The target is a DUF4442 domain-containing protein from Pseudobdellovibrionaceae, possibly a single domain of a longer chain. The site combines a helix, which offers both hydrophobic and acidic side chains, with a neighboring strand and loop. The binder is a nanobody, numbered sequentially along its chain rather than by an antibody scheme. Every structure and outcome described here is a computational prediction, not a measurement.

Target sequence: MSKGIELEQNLRQQLQNAKDGLKSQLEERGIRLSAADLAALLEEVSPKASHAALSYALDIVRPFSAGMGLRISRLSDTQVEMVVPARTRNLNEVKTMHEGALVTAAIEAAKLLWMRHAPMGSFEINVTRLESELFKVTSEECRVRMELPETVREVVLAEVRDHREAKAEVELKVFDSNDQAVAEFRLHLSFKHTPALPGSEG

Starting nanobody: EVQLQESGGGLVQAGGSLRLSCAASGSPASALDTGWYRQAPGKQREVVAVIQLSGSPLYVDSVKGRFTISRDNAKNTVYLQMNSLKPEDTAVYYCNVYVYGRESYDEWGKGTLVTVSS

Co-folded model of the target and the binder:
């Protein structure tokens, strides 16, 4: 019990320390960092702290996913893995993993990985079509994975830069605790350039 | 281990066409996301096009309508058909593949030079 409280307090302090350190660098550059930018900088210092900070932020600042306890277990330039815990909020009335919890996690994972590459919140991402296949029912926590090849990322980013919008398709795979397939999702994403903050375009 | 060999570069006059090839070994081309990059002298390498596992192509704006990326699974080769070439297309063109796995990684070809004269 006390170890859990200490870990939570240590996580919050790590988040605050990282924000304070990056704020001074931002002021020197006149740049505002997105949550993905901050996570990338934190990952250079401590990957575990970066993943914990992002997981905590997702649980607090995303109204729909608040309280789901989504955890980031991998985050790199090309990969994300998000854990969907088997807590009551994520289960249906018969205590199996709710398909909606998996869909929510897939959408959040996809947005997180793409936003890792968005300087200063330069675009917003919306899902325009979702296709799914559900292979099995499970009561266990699940892991949602996505790959983003550099080539695909680079073309989409260039298109958003040049045309202020782009589209892409991404696939996410869901696994149980034994690495057996639970579901697959294909998301059709729309990217739109967001208005830059005054002085940030330069 | 995946290995790539580009070919098809050369000298061509503006308005002409070239077809680049990227032959893969060590993995079926259908199991790879394959893309083309280019690097002009003194410039940063930039992406040109990619063909995804699904066969869906993506292009940067500067080449849309002029370049077509395609995959031939029987020959284990990805092609970049480059039409209506302009002097600004002059660059070394590199093939790149994304190799899926528990630890995914990229592999790069050696590059093939394309020169477009005016």
């Amino acid at each position: 019990m006390s170890k859990g409280i200490e870990l939570e307090q240590n996580l919050r302090q790590q988040l605050q320390n990282a924000k304070d350190g990056l704020k001074s660098q931002l002021e020197e550059r006149g740049i505002r960092l997105s949550a993905a930018d901050l996570a990338a900088l934190l990952e250079e210092v401590s990957p575990k702290a970066s993943h914990a900070a992002l997981s905590y932020a997702l649980d607090i600042v995303r109204p729909f996913s608040a309280g789901m306890g989504l955890r980031i277990s991998r985050l790199s330039d090309t990969q994300v893995e998000m854990v969907v815990p088997a807590r009551t909020r994520n289960l249906n009335e018969v205590k199996t993993m709710h398909e909606g919890a998996l869909v929510t996690a897939a959408i959040e994972a996809a947005k997180l990985l793409w936003m890792r590459h968005a300087p200063m919140g330069s675009f917003e991402i919306n899902v325009t079509r979702l296709e799914s296949e559900l292979f099995k029912v499970t009561s266990e926590e699940c892991r949602v994975r996505m790959e983003l090849p550099e080539t695909v990322r680079e073309v989409v980013l260039a298109e958003v830069r040049d045309h202020r919008e782009a589209k892409a398709e991404v696939e996410l795979k869901v696994f149980d605790s034994n690495d057996q397939a639970v579901a697959e999702f294909r998301l059709h994403l729309s990217f739109k350039h967001t208005p830059a903050l005054p002085g940030s375009e330069g | 281990e995946v290995q790539l060999q580009e070919s098809g570069g050369g000298l061509v006059q503006a308005g002409g066409s070239l077809r680049l090839s990227c032959a893969a070994s060590g993995s079926p081309a259908s199991a790879l996301d394959t893309g083309w990059y280019r690097q002009a002298p003194g410039k940063q390498r930039e992406v040109v096009a990619v063909i995804q596992l699904s066969g869906s192509p993506l292009y940067v704006d500067s080449v849309k309508g002029r370049f077509t990326i395609s995959r031939d699974n029987a020959k284990n080769t990805v092609y970049l058909q480059m039409n209506s070439l302009k002097p600004e297309d002059t660059a070394v063109y590199y093939c790149n593949v994304y190799v899926y796995g528990r630890e995914s990684y990229d592999e790069w070809g050696k590059g093939t030079l394309v020169t477009v004269s005016s």

Initially, the nanobody's framework and CDR2 lie along the target helix, covering Thr151, Val152 and Val155, while CDR3 meets the target's Glu147 and Pro149. Each step modifies the current lead, at first the starting design, and is compared with it. All replacements are in the binder.

## Step 1: Positions 35, 59 and 103

This step combines p.Gly35Thr in CDR1, p.Tyr59Met in CDR2 and p.Glu103Ser in CDR3. Gly35 grazes the target's Thr151, Tyr59 brushes its Val155 and Glu159, and Glu103 has no lasting contact. Predicted affinity is essentially unchanged, and the replacements are not kept. The new Thr35 rests against the target's Thr151 and hydrogen-bonds to it, but the binder's Asn96 loses its bond to that residue, so one interaction may simply substitute for another.

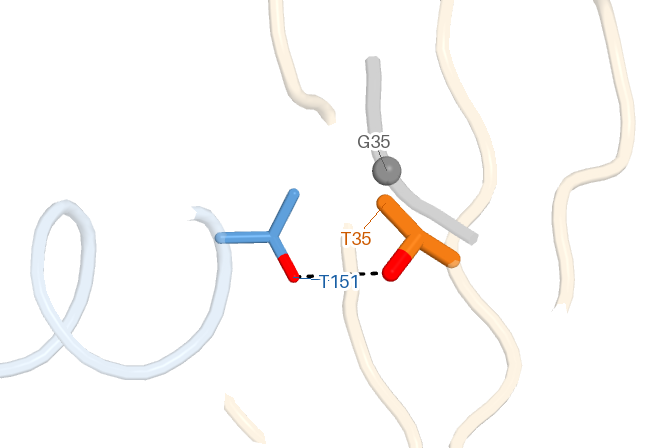
The p.Gly35Thr replacement beside target Thr151, with the old residue in gray, the new in orange and the target in blue. In every panel, a dashed line is a polar contact in that particular model; the text counts only contacts that most of the models share.

## Step 2: Positions 35, 100 and 104

Here p.Gly35Ser accompanies two CDR3 replacements, p.Tyr100Trp and p.Ser104Asn. Gly35 lies near the target's Thr151; Tyr100 leans on its Glu147, and Ser104 hydrogen-bonds to that glutamate. Computed binding goes down sharply, and the variant cannot be placed reliably on the target. Two larger side chains might crowd Glu147, though no single replacement can be blamed.

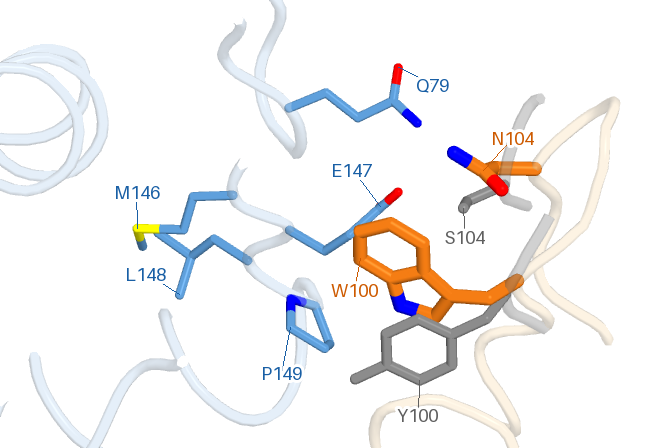
The p.Tyr100Trp and p.Ser104Asn replacements near target Glu147 and Pro149, with the variant overlaid on the earlier pose.

## Step 3: Positions 35, 58 and 59

The replacements are p.Gly35Arg, p.Leu58Gln and p.Tyr59Phe. Leu58, in CDR2, sits against the target's Val155, while Gly35 and Tyr59 touch the helix only lightly. The combination is predicted to impair binding severely and yields no dependable complex. Arginine may be too large beside the target's Thr151, or glutamine too polar for its valine.

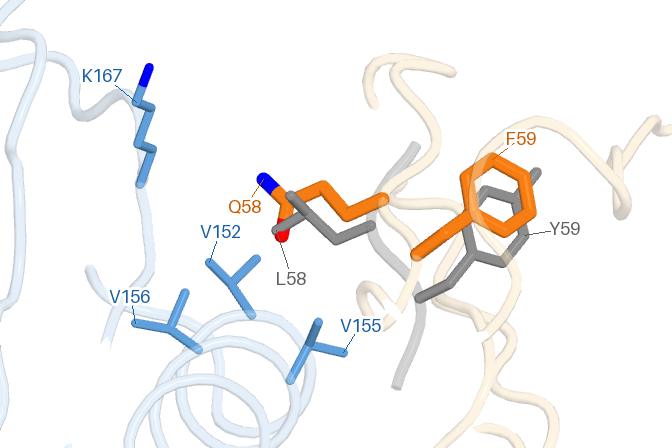
The p.Leu58Gln and p.Tyr59Phe replacements near target Val152 and Val155.

## Step 4: Position 54

In CDR2, p.Ser54Trp enlarges a residue that makes no consistent contact. Computed binding stays about level, so the starting design remains the current lead. The indole lies across the target's Glu169, Val170, Glu171 and Arg186, a new stretch of strand surface, while the binder's Asp33 leaves the target's Pro149. The loss may offset the gain.

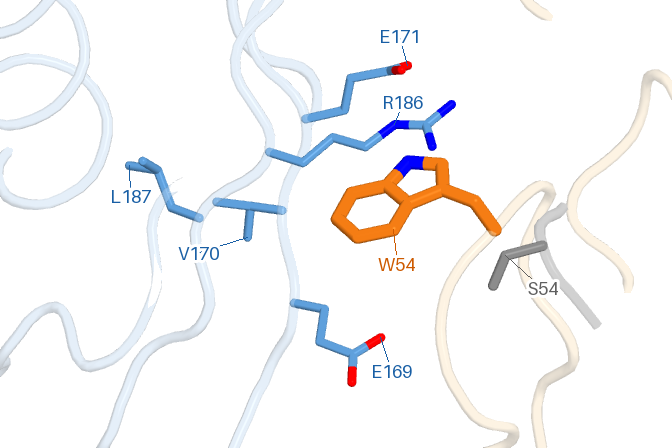
The p.Ser54Trp replacement with target Glu169, Val170, Glu171 and Arg186.

## Step 5: Position 29

The single replacement p.Ala29Leu alters a CDR1 residue with no regular contact with the target. Predicted affinity is much lower, and the binding geometry becomes uncertain. The contacts do not explain this result.

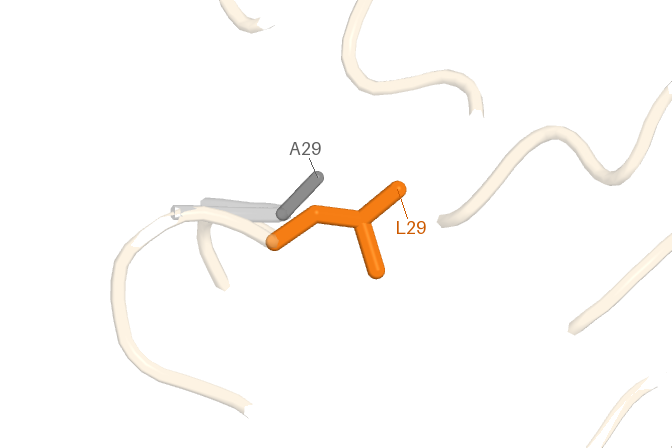
The p.Ala29Leu replacement overlaid on the earlier pose, with no target residue close enough to draw.

## Step 6: Positions 33, 58 and 100

This step joins p.Asp33Pro, p.Leu58Ile and p.Tyr100Leu, whose original residues rest on the target's Pro149, Val155 and Glu147, respectively. The variant is inferior by the score and has no trustworthy placement. Proline restricts the CDR1 backbone, isoleucine branches earlier than leucine, and leucine lacks tyrosine's flat ring; any of these could disturb the fit.

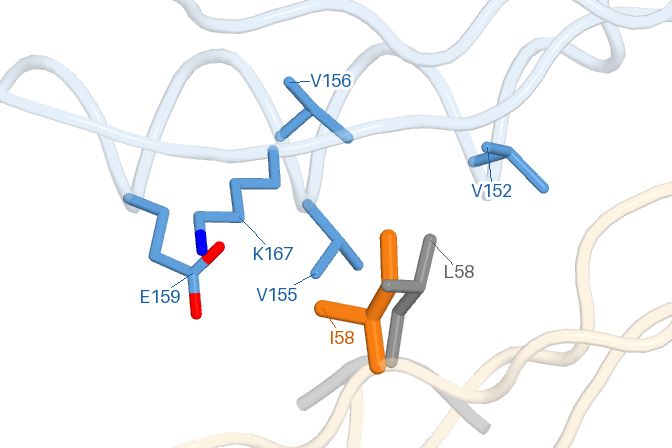
The p.Leu58Ile replacement near target Val152, Val155 and Glu159.

## Step 7: Position 58

On its own, p.Leu58Asp exchanges the leucine against the target's Val155 for a short acid. Predicted affinity decreases steeply, with no credible bound arrangement. A likely reason is that a carboxylate is costly to strip of water beside valines, and the target's nearby Glu159 may repel it.

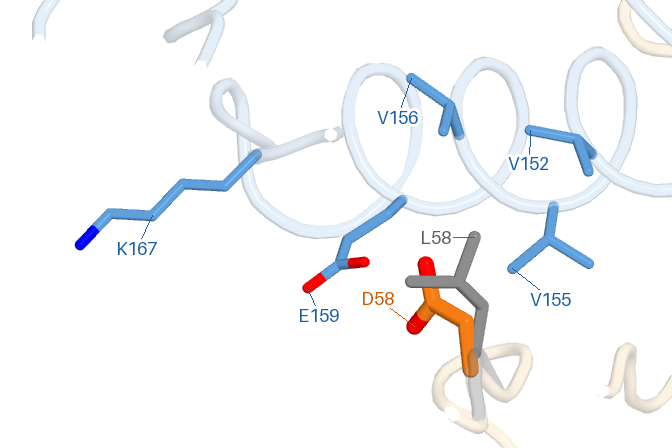
The p.Leu58Asp replacement near target Val155 and Glu159, overlaid on the earlier pose.

## Step 8: Positions 35, 52 and 58

Three aliphatic residues enter through p.Gly35Leu, p.Gln52Ile and p.Leu58Ile. Gly35 skims the target's Thr151, Gln52 in CDR2 contacts its Val152, and Leu58 covers its Val155. By the score, the result is far inferior, and its position on the target is unresolved. Hydrophobicity alone evidently does not suffice, perhaps because these branched shapes fit the helix poorly.

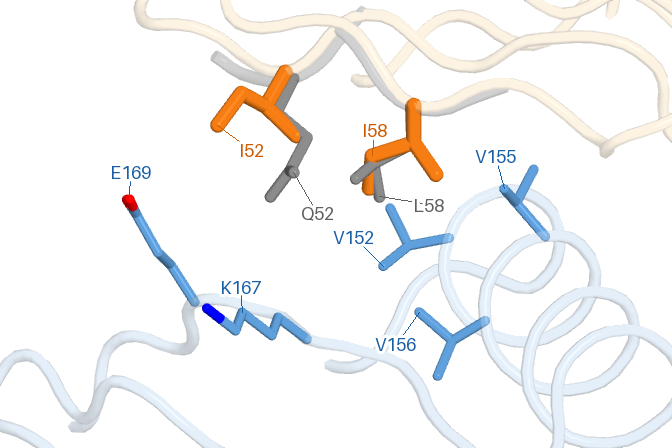
The p.Gln52Ile and p.Leu58Ile replacements near target Val152, Val155 and Glu169, overlaid on the earlier pose.

## Step 9: Positions 33, 35 and 98

Next come p.Asp33Met, p.Gly35Leu and p.Tyr98Leu. Asp33 touches the target's Pro149, and Gly35 borders its Thr151. Tyr98, in CDR3, lies against both Pro149 and Glu147 and hydrogen-bonds to the latter. Computed binding goes down heavily, leaving no reliable model of the complex. Leucine cannot reproduce the tyrosine's hydrogen bond, although the CDR1 replacements may also contribute.

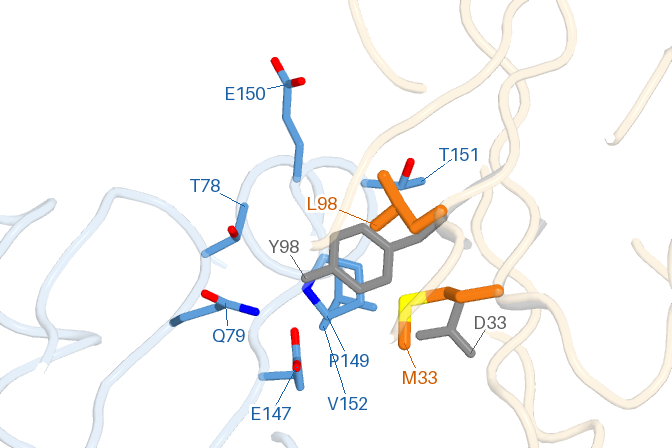
The p.Tyr98Leu and p.Asp33Met replacements near target Glu147 and Pro149, overlaid on the earlier pose.

## Step 10: Positions 52, 96 and 102

This variant carries p.Gln52Val, p.Asn96His and p.Arg102Asp. Gln52 contacts the target's Val152, and Asn96 hydrogen-bonds to its Thr151. Arg102 forms a salt bridge with the target's Asp179, close to the like-charged Arg145. A large decrease in predicted affinity follows, and the docking is uncertain. Reversing a charge near Asp179 is one possible cause, and putting a ring beside Thr151 is another.

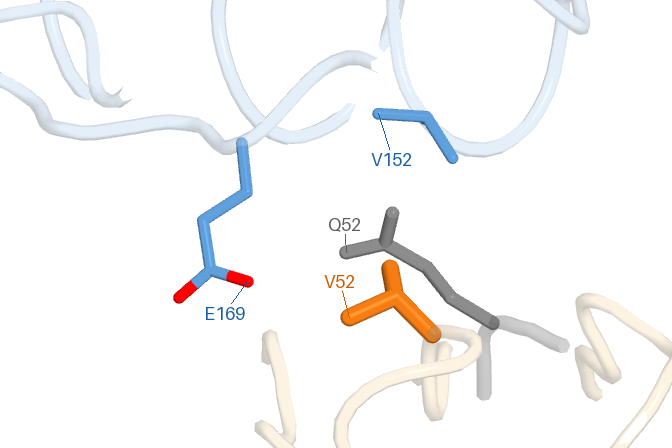
The p.Gln52Val replacement near target Val152 and Glu169.

## Step 11: Positions 98, 100 and 102

CDR3 receives p.Tyr98Val, p.Tyr100Val and p.Arg102Lys. Both tyrosines contact the target's Glu147, and Arg102 pairs with its Asp179. Together the replacements are predicted to impair binding greatly, and no convincing complex emerges. Since lysine preserves the charge, the loss of two aromatic rings is the more plausible cause.

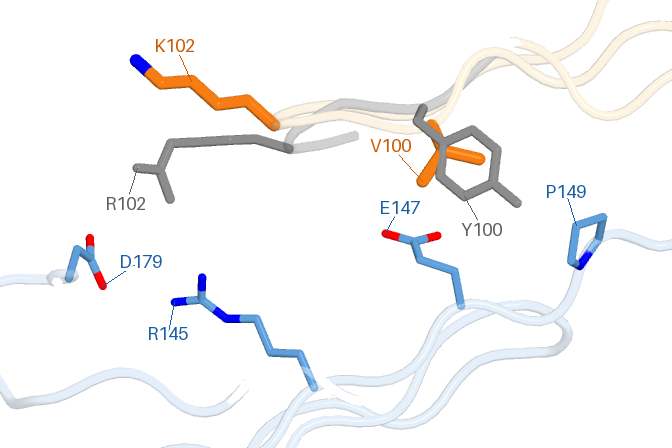
The p.Arg102Lys and p.Tyr100Val replacements near target Arg145, Glu147 and Asp179, overlaid on the earlier pose.

## Step 12: Positions 50, 56 and 100

Two CDR2 replacements, p.Val50Leu and p.Ser56Lys, join p.Tyr100Asn. Val50 sits against the target's Thr151 and Val152, Ser56 just reaches its Glu169, and Tyr100 rests on its Glu147. Predicted affinity is far lower, with the nanobody's placement in doubt. Leucine may overfill the space against the helix, or asparagine may cover too little of Glu147.

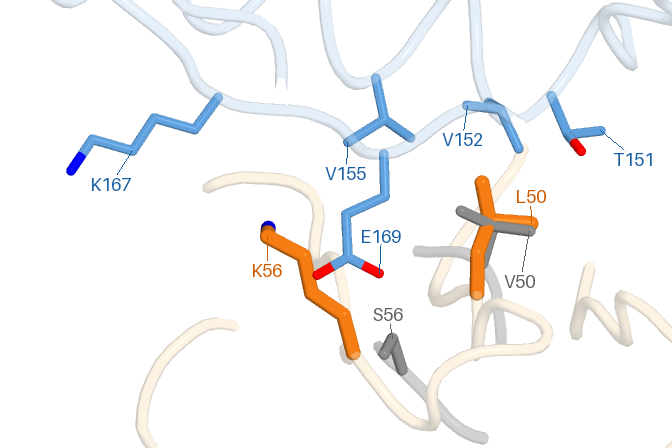
The p.Val50Leu and p.Ser56Lys replacements near target Thr151, Val152 and Glu169.

## Step 13: Positions 58, 98 and 100

The set p.Leu58Phe, p.Tyr98Trp and p.Tyr100Ser changes the leucine on the target's Val155 and both tyrosines at its Glu147. Computed binding goes down, and the bound orientation is unclear. Two contacts become bulkier while a third shrinks, so a mismatch in shape is plausible but cannot be localized.

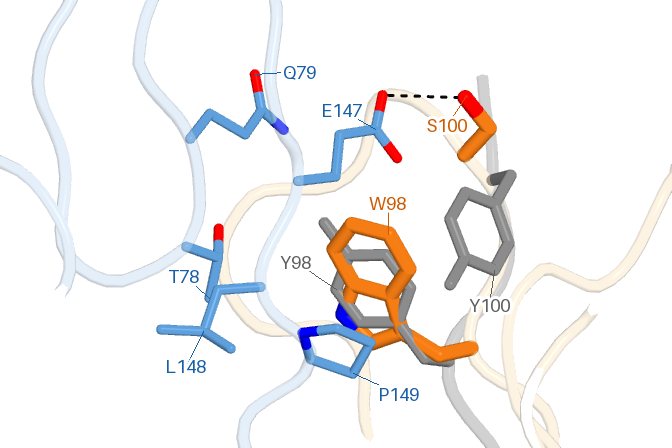
The p.Tyr98Trp and p.Tyr100Ser replacements near target Glu147 and Pro149.

## Step 14: Positions 35, 53 and 54

This step brings together p.Gly35Thr, p.Leu53Arg and p.Ser54Trp. Gly35 has only a glancing contact with the target's Thr151, and neither CDR2 residue engages the target consistently. Predicted affinity increases greatly, and the variant becomes the current lead.

The new Arg53 forms a salt bridge with the target's Glu171, despite the nearby positive charge of its Lys173. Trp54 again covers the target's Glu169, Val170, Glu171 and Arg186, while Thr35 only brushes Thr151. The binder's Ser56 gains a backbone hydrogen bond to Glu169 and its Leu58 reaches Val152, although a few contacts with Pro149 and the helix lapse. Tryptophan alone makes little difference in step 4, so arginine and tryptophan may cooperate in gripping the strand, but their shares and that of Thr35 are not separated.

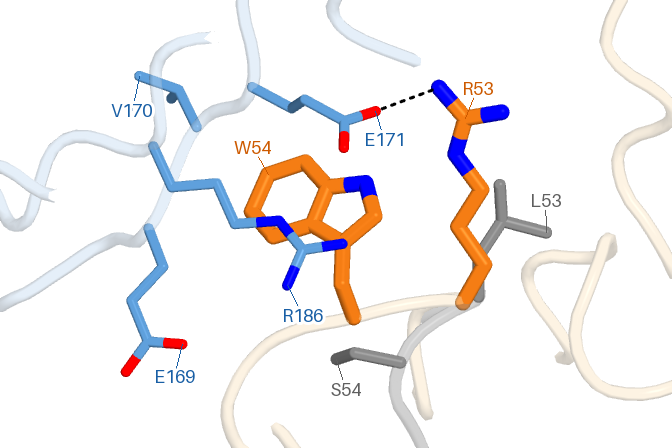
The p.Ser54Trp and p.Leu53Arg replacements with target Glu169, Val170, Glu171 and Arg186.

## Step 15: Position 98

With p.Tyr98Ile, the tyrosine that hydrogen-bonds to the target's Glu147 and lies against Glu147 and Pro149 is changed alone. The replacement is predicted to impair binding and is set aside. Isoleucine retains the Pro149 contact but loses both interactions with Glu147, suggesting that the position needs tyrosine's reach and hydroxyl.

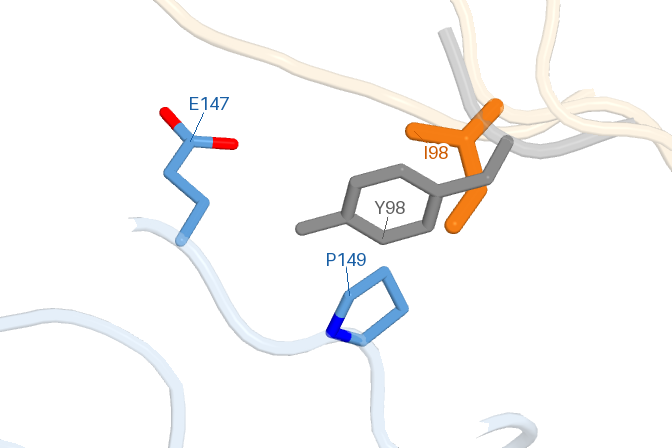
The p.Tyr98Ile replacement beside target Glu147 and Pro149.

## Step 16: Position 56

The replacement p.Ser56Thr adds a methyl group to a residue that hydrogen-bonds to the target's Glu169 through both backbone and side chain. Computed binding goes up, and Thr56 is carried forward. It keeps a side-chain hydrogen bond and now nestles against Glu169, though the backbone bond is gone. The binder's Trp54 also bonds to that glutamate, and its Gln52 to the glutamate's backbone. The methyl probably adds contact and steadies this part of CDR2.

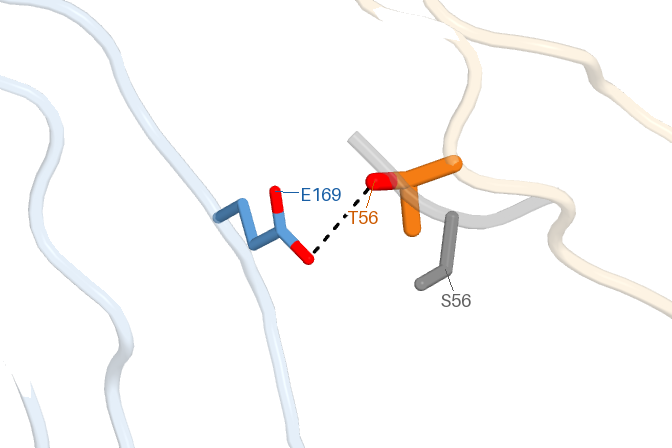
The p.Ser56Thr replacement beside target Glu169.

## Step 17: Positions 29, 102 and 103

Here p.Ala29Leu, p.Arg102Lys and p.Glu103Ser alter three residues with no persistent target contact in the current lead. Predicted affinity is higher, and all three are kept.

Leu29 and Lys102 remain unengaged, but Ser103 hydrogen-bonds to the target's Gln79 and Glu147. The binder's Gly101 backbone also bonds to Glu147, and its Tyr105 to the backbone of Glu150. In exchange, the binder's Ser104 loses its bond to Glu147, and Tyr98 no longer rests on that residue. Removing a negative charge may let CDR3 settle near the glutamate, although serine is not tested alone and gains no such bonds in step 1. Leu29, damaging by itself in step 5, is tolerated here for reasons the contacts do not reveal.

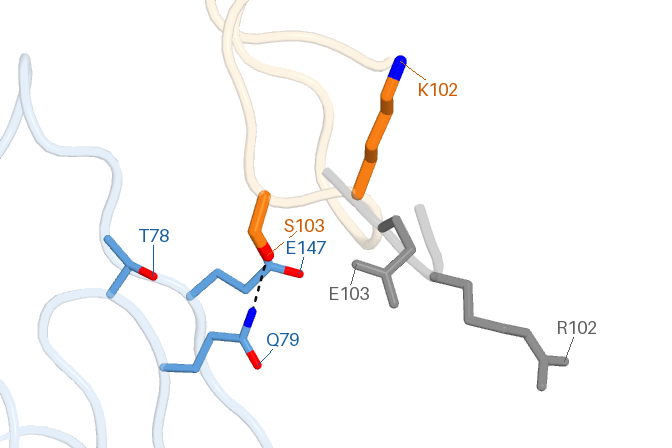
The p.Glu103Ser and p.Arg102Lys replacements near target Thr78, Gln79 and Glu147, with the old binder overlaid on the new pose.

## What the target favors

The best design is that of step 17, which accumulates the replacements of steps 14, 16 and 17. Its predicted affinity is far higher than that of the starting nanobody, and its interface is modelled with confidence.

Final nanobody: EVQLQESGGGLVQAGGSLRLSCAASGSPLSALDTTWYRQAPGKQREVVAVIQRWGTPLYVDSVKGRFTISRDNAKNTVYLQMNSLKPEDTAVYYCNVYVYGKSSYDEWGKGTLVTVSS

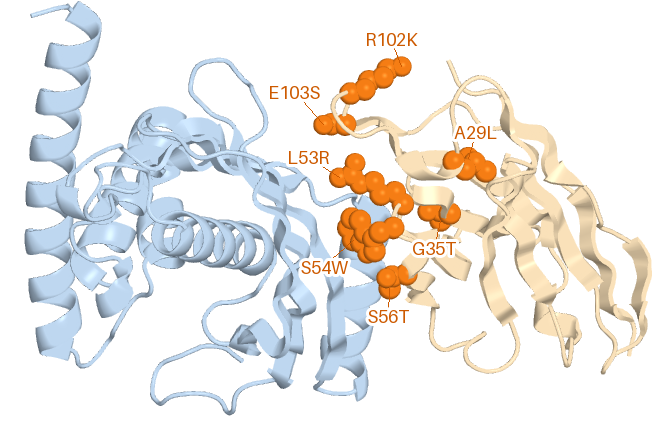
The final complex, with the target in pale blue, the binder in pale orange and side chains that differ from the start as orange spheres.

The predictions favor a binder that engages three neighboring surfaces. On the target helix, Thr151 is surrounded by the binder's Thr35, Tyr37, Val47, Val50 and Tyr105, and Val152 meets the aliphatic Leu58. Farther along, the binder's Lys64 pairs with Glu159, and its Asp61 bonds to His163.

On the target strand from Glu169 to Glu171, the favored combination is a positive charge at binder position 53, a broad aromatic ring at 54 and a threonine at 56, supported by Gln52. Around the target's Glu147 and Pro149, the models favor tyrosines at binder positions 98 and 100, with a small neutral hydrogen-bonding residue at 103.

The clearest things to avoid are an acid at binder position 58 and an aliphatic substitute for Tyr98. Large residues at 35 and replacements of Tyr100 also fare poorly, but are tested only in combinations. Context matters as well: Trp54 and Leu29 both belong to the best design, yet neither improves predicted binding when introduced alone.